# A nanobody against CutA

The target was the cation tolerance protein CutA from the Microgenomates group.

Target sequence: MKTYPLTLTYITCKDESEAMRIGTELLRRRLCGCINIIPAMTSVYFWPPESDAIEEAHETVLIAKTIPERYPELEQTVLKIHSYDTPCVMAIPVSQVADKYYRWLMKEMEGSHETAG

Starting nanobody, numbered sequentially along the chain: QVQLQESGGGLVQAGGSLRLSCAVSGSISSFKSVDWYRQAPGKQRELVASLYRDGDTGYADSVKGRFTITRDNAKNTVYLQMNSLKPEDTAVYYCHALGPTDGGPRSPNDYWGQGTQVTVSS

All structures and binding effects here are model predictions, and experiments might show otherwise.

## Contacts from the three CDRs

The first variant carried K32Y+Y52F. In CDR1, Lys32 had hydrogen-bonded to the target's backbone at Leu79, His82 and Tyr84, while Tyr52 in CDR2 had packed against the target's Lys80 and Ile81. The variant was predicted to underperform the starting design, and no reliable binding mode emerged. Tyrosine probably could not replace an ammonium group that served three backbone sites, although the hydroxyl lost at position 52 may also have mattered.

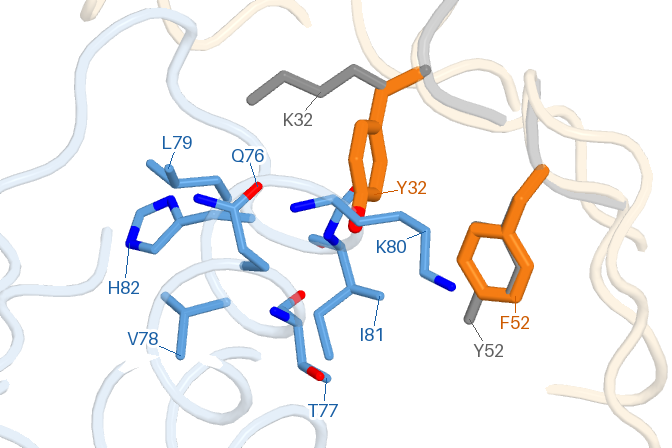
K32Y+Y52F is laid onto the earlier pose near the target's Leu79 to His82, with old side chains gray, new ones orange and target residues blue. Only one of the repeated predictions is pictured each time, with dashes for its possible hydrogen bonds; the text goes by what most predictions agree on, which may be fewer bonds.

D102G changed a CDR3 aspartate that had no lasting target contact. This binder was predicted to bind about as strongly as the starting design. The Gly102 backbone hydrogen-bonded to the target's Asp85, but the binder's Thr101 stopped packing on that residue, apparently an even trade. The change was not kept.

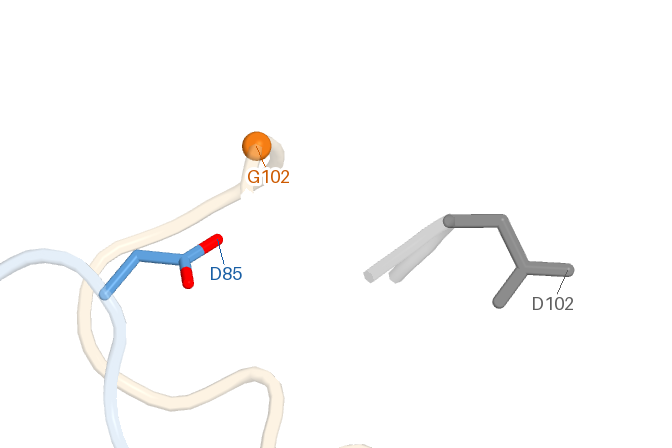
D102G is shown near the target's Asp85, with the old binder laid onto the new pose.

G58S+P105R replaced Gly58 in CDR2, which had no regular contact, and Pro105 in CDR3, which had rested on the target's Trp47. In the modelled complex, this variant bound more favorably, and it became the working design. Ser58 packed against the target's Glu25, and the binder's framework Asp61 gained a salt bridge to the target's Arg28. Arg105 found no steady partner. The added polar contacts may have helped, but this variant could not apportion credit between the changes.

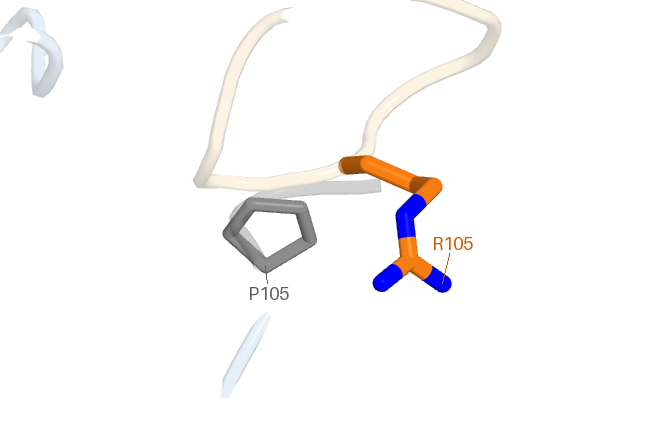
P105R is shown with the old binder laid onto the new pose and no target residue close enough to draw.

## Around the target's Lys80 and Ser83

D56W+S107N altered Asp56 in CDR2, which had formed salt bridges with the target's Arg29 and Lys80, and Ser107 in CDR3, which had only grazed the target's Lys14, Ser83 and Tyr84. The predicted complex appeared far less stable than the working design's, and its geometry was uncertain. A bulky, neutral indole cannot form salt bridges, making D56W the likelier cause, though Asn107 could have contributed.

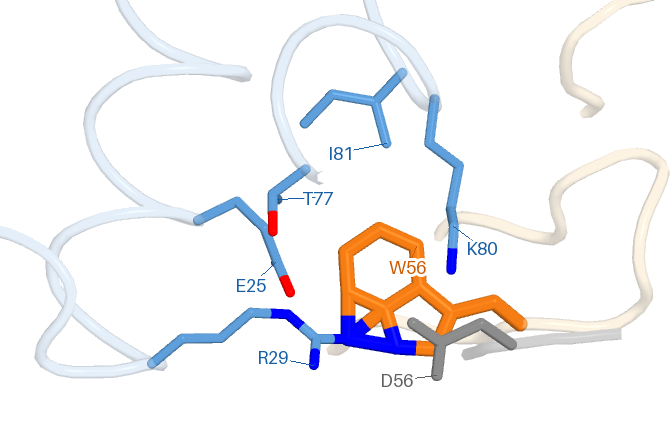
D56W is shown among target residues including Arg29 and Lys80.

L98M changed a CDR3 leucine that had packed on the target's Ser83. This form was predicted to perform better against the target and became the working design. Met98 packed on the same serine, so the contacts alone did not explain the gain. Its longer, unbranched side chain may have fitted the surface more closely.

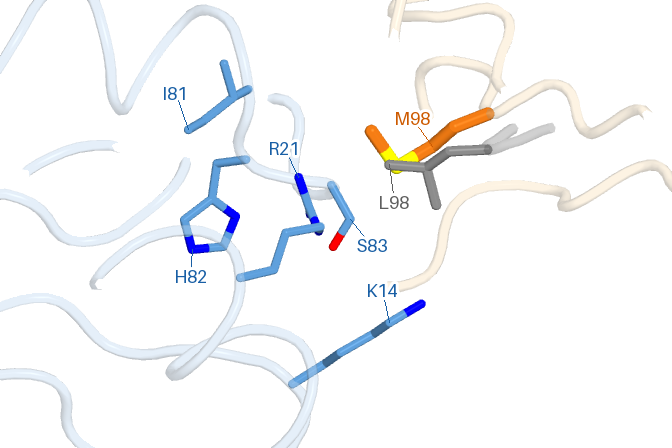
L98M is shown with the target's Ile81, His82 and Ser83.

Y52P replaced the binder's aromatic ring that lay against the target's Lys80 and Ile81. This binder was predicted to underperform the working design by a wide margin, and it could not be placed reliably. Proline offers much less packing surface and restricts the backbone, either of which could have disrupted CDR2.

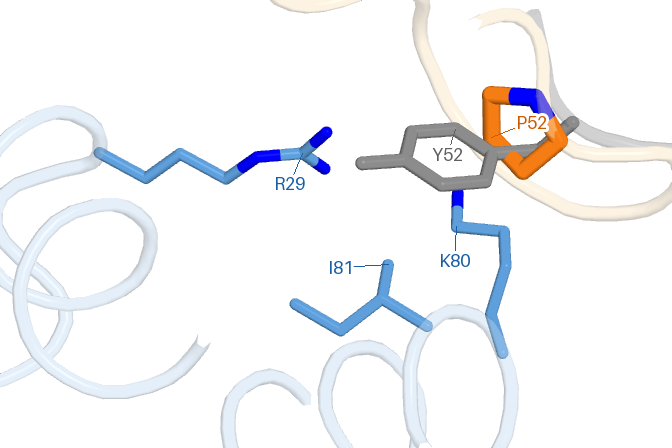
Y52P is laid onto the earlier pose beside the target's Arg29, Lys80 and Ile81.

D56E lengthened the binder's acidic side chain that bridged the target's Arg29 and Lys80. Predicted binding was much weaker than for the working design. Glu56 still formed both salt bridges, so no missing contact accounted for the drop. The extra methylene may have strained their geometry or added flexibility that was costly to restrain.

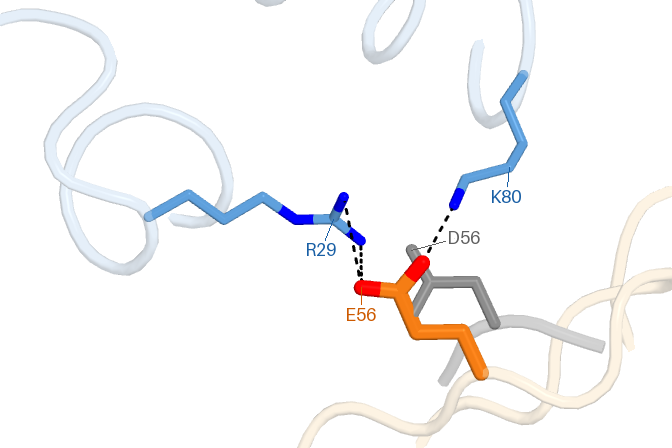
D56E is shown with the target's Arg29 and Lys80.

D56P put proline in place of the same bridging aspartate. The variant bound far less favorably in the model, without a trustworthy pose. Proline removed the charge and constrained the loop. Together, the changes at position 56 suggested that the site needed both a negative charge and aspartate's short reach.

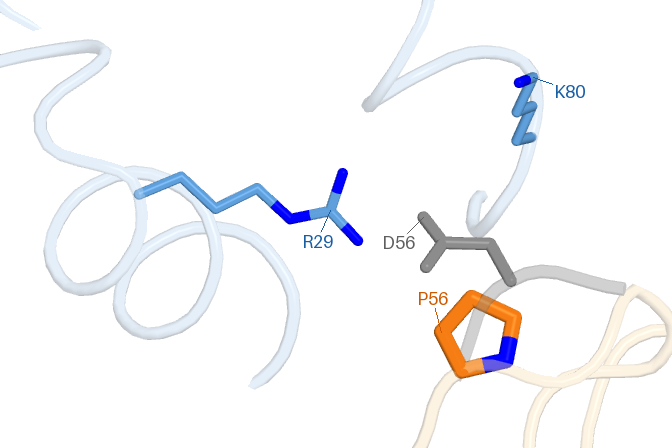
D56P is shown beside the target's Arg29 and Lys80.

Y52W+P108N changed the binder's Tyr52, which had packed on the target's Lys80 and Ile81, and Pro108 in CDR3, which by then lay against the target's Ser83. The modelled complex appeared less stable than the working design's. Trp52 touched the target's Ile81 and Glu25 but left Lys80, and Asn108 made no steady contact.

Elsewhere in the binder, Thr101 gained packing on the target's Asp85, while Arg105 packed on the target's Tyr45 and took over Arg106's salt bridge to the target's Glu59. These gains apparently did not offset the lost packing, and neither change could be blamed alone.

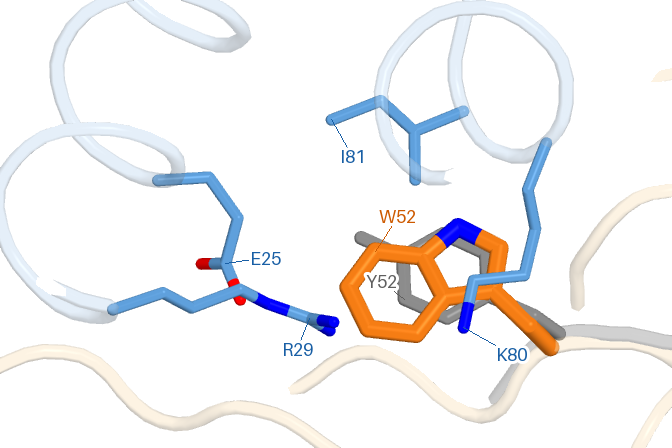
Y52W is shown with the target's Glu25, Arg29, Lys80 and Ile81.

## CDR2 and the ends of CDR3

S58R replaced the binder's serine, which in the working design hydrogen-bonded to the target's Glu25. This form was predicted to perform far worse. Arg58 pressed against the target's Arg29, bringing two positive charges together. The binder's framework lost both the packing of Leu47 on the target's Arg21 and the salt bridge from Asp61 to the target's Arg28. Repulsion and bulk probably shifted the binder, and a new salt bridge from its Arg106 to the target's Glu55 did not compensate.

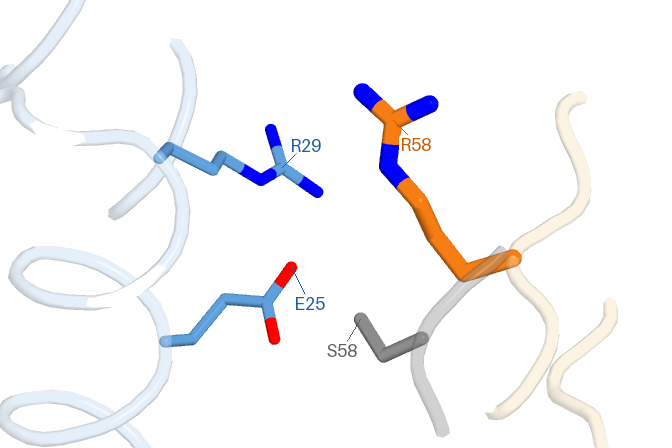
S58R is shown with the target's Glu25 and Arg29.

Y52R exchanged the binder's ring on the target's Lys80 and Ile81 for a cationic side chain. This binder was predicted to fall far short of the working design, and no dependable pose was found. Arginine gave up the aromatic packing and was probably a poor neighbor for the target's positive Lys80 and Arg29.

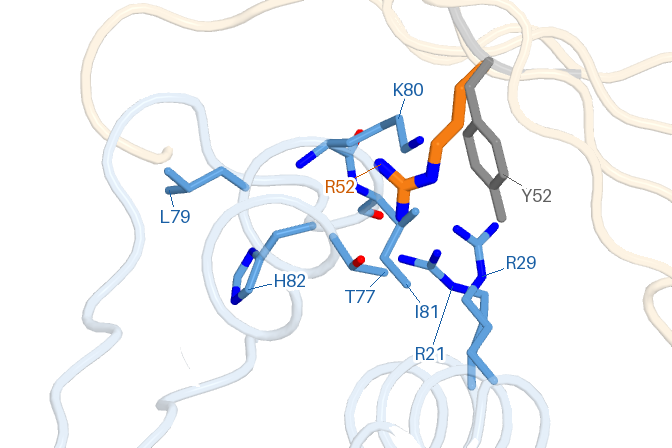
Y52R is laid onto the earlier pose among target residues including Arg29, Lys80 and Ile81.

D110E lengthened a CDR3 aspartate that had formed a salt bridge with the target's Lys14. This binder was expected to bind about as strongly as the working design, and the change was not kept. Glu110 preserved the bridge, and the binder's Asp56 gained packing on the target's Lys80. This ion pair seemed much more tolerant of length than those at position 56.

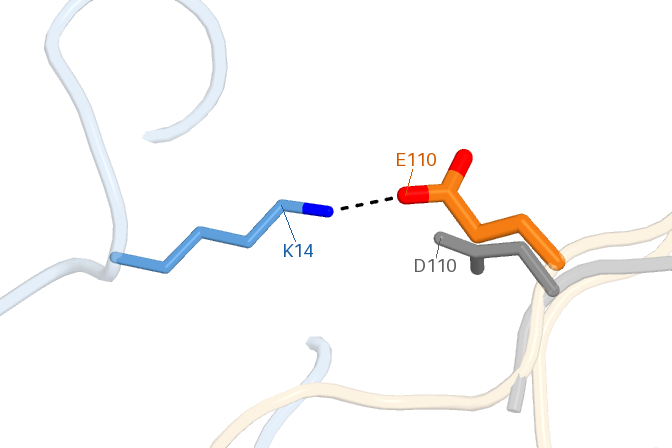
D110E is shown with the target's Lys14.

Y59S+D102R changed Tyr59 in CDR2, which had only brushed the target's Arg28, and Asp102 in CDR3, which had no lasting contact. The modelled variant bound less favorably than the working design. Ser59 still brushed Arg28 and Arg102 found no partner, but the binder's Ser58 lost its hydrogen bond to the target's Glu25. The tyrosine may have helped position its neighbor, although an effect of the charge reversal could not be excluded.

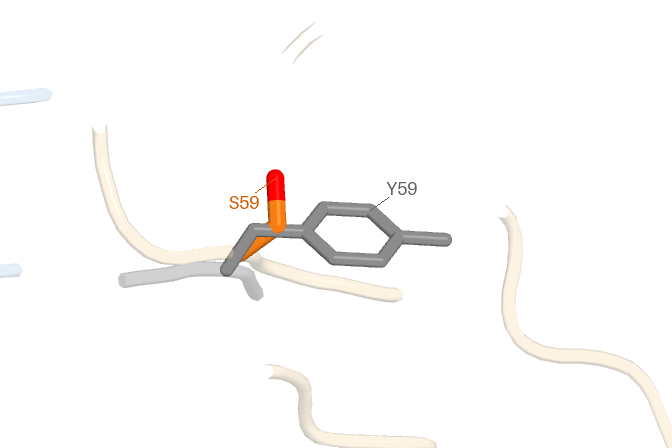
Y59S is shown with no target residue close enough to draw.

S58D put an acid in place of the binder's serine that hydrogen-bonded to the target's Glu25. The predicted complex appeared much less stable than the working design's, with no well-defined arrangement. Aspartate probably repelled Glu25. With the target's Arg29 also nearby, either charge at position 58 would meet a like charge, which suggested why a small, neutral hydroxyl suited it.

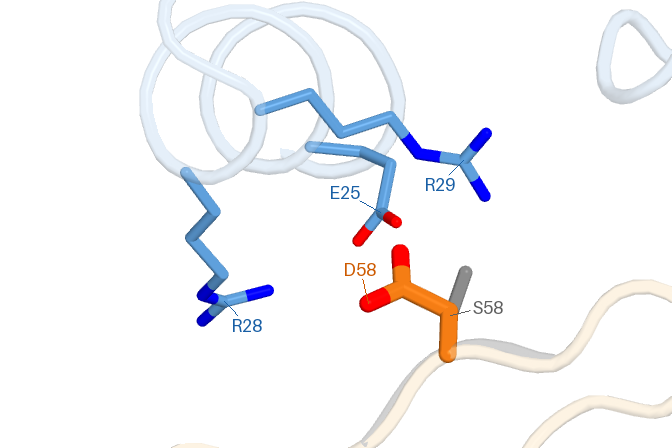
S58D is laid onto the earlier pose near the target's Glu25, Arg28 and Arg29.

## The middle of CDR3

R105P restored the binder's original proline in place of an arginine that made only glancing contact with the target's Trp47. This form was predicted to perform worse than the working design, even though Pro105 packed on the target's Tyr45 and Trp47. The reversal showed that Arg105 helped the prediction in its own right. Direct contacts did not explain why, but loop freedom or attraction to the target's nearby glutamates were possibilities.

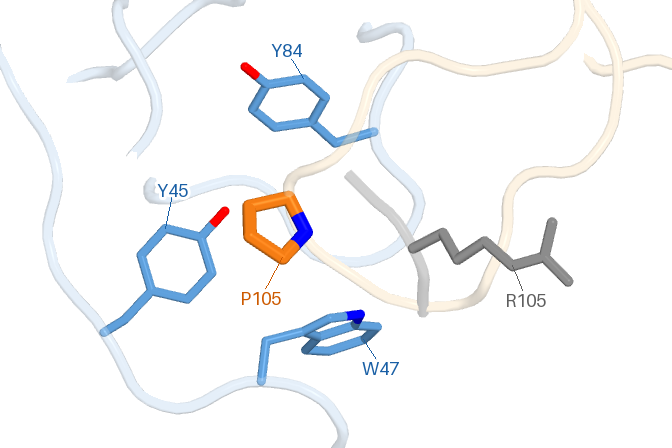
R105P is shown near the target's Tyr45, Trp47 and Tyr84, with the old binder laid onto the new pose.

G104P replaced a CDR3 glycine that had scarcely reached the target's Trp47. This binder was predicted to outperform the working design, and the change was kept. Pro104 packed on the target's Ala57, Glu59 and Tyr84. The binder's Thr101 gained a backbone-to-backbone hydrogen bond with the target's Ser83, Lys32 gained packing on the target's His82, and Ser58 gained a hydrogen bond to the target's Arg29.

In exchange, the binder's Arg106 lost its contacts with the target's Glu59 and Tyr84, and Asp110 lost its bridge to the target's Lys14. Proline probably added packing surface while stiffening the loop in a favorable shape.

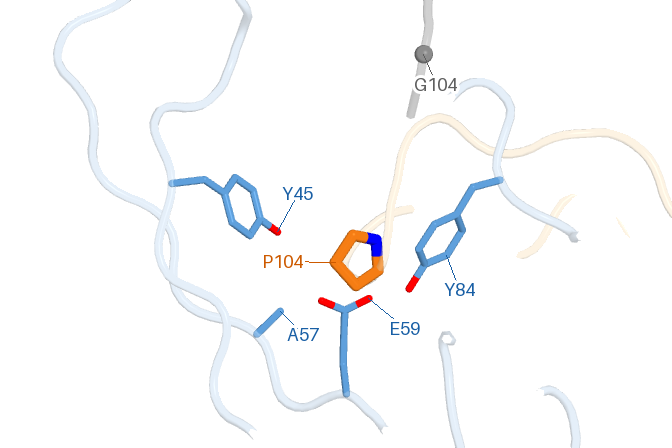
G104P is shown near the target's Ala57, Glu59 and Tyr84, with the old binder laid onto the new pose.

## The whole interface

The best design carried G58S+L98M+G104P+P105R. It was predicted to bind far better than the starting nanobody, and its interface was modelled with confidence.

Final sequence: QVQLQESGGGLVQAGGSLRLSCAVSGSISSFKSVDWYRQAPGKQRELVASLYRDGDTSYADSVKGRFTITRDNAKNTVYLQMNSLKPEDTAVYYCHAMGPTDGPRRSPNDYWGQGTQVTVSS

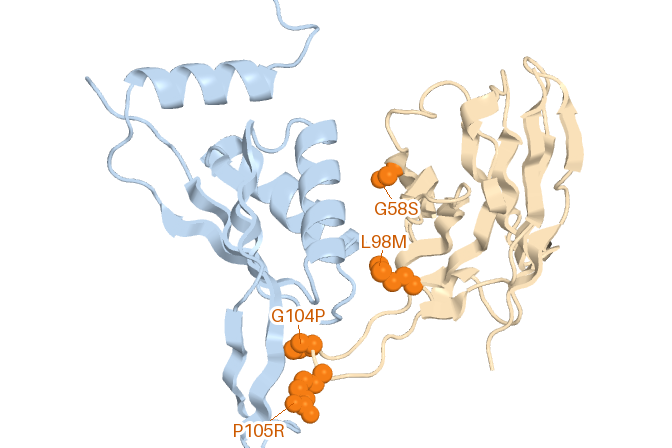
The final complex is shown with the target pale blue, the binder pale orange and the side chains that differ from the start as orange spheres.

Along the target's helices, the predictions favored precisely matched side chains. The binder's Asp54 and Asp56 paired with the target's Lys80, with Asp56 also reaching Arg29. Tyr52 supplied a ring against the target's Lys80 and Ile81, and the small, neutral Ser58 hydrogen-bonded to the target's Glu25 and Arg29. The framework's Leu47 and Asp61 met the target's Arg21 and Arg28, respectively.

Around the target's loop from His82 to Asp85, the favored design used Lys32 and Thr101 for hydrogen bonds to the backbone and the flexible, hydrophobic Met98 for packing on Ser83. The rigid Pro104 covered the target's Ala57, Glu59 and Tyr84, while Arg105 and Arg106 both engaged the target's Glu55. The binder's position 110 accepted either acid, and its salt bridge appeared dispensable.

The predictions argued against either charge at binder position 58, proline or arginine at 52, proline at 105, and replacing Asp56, even with glutamate.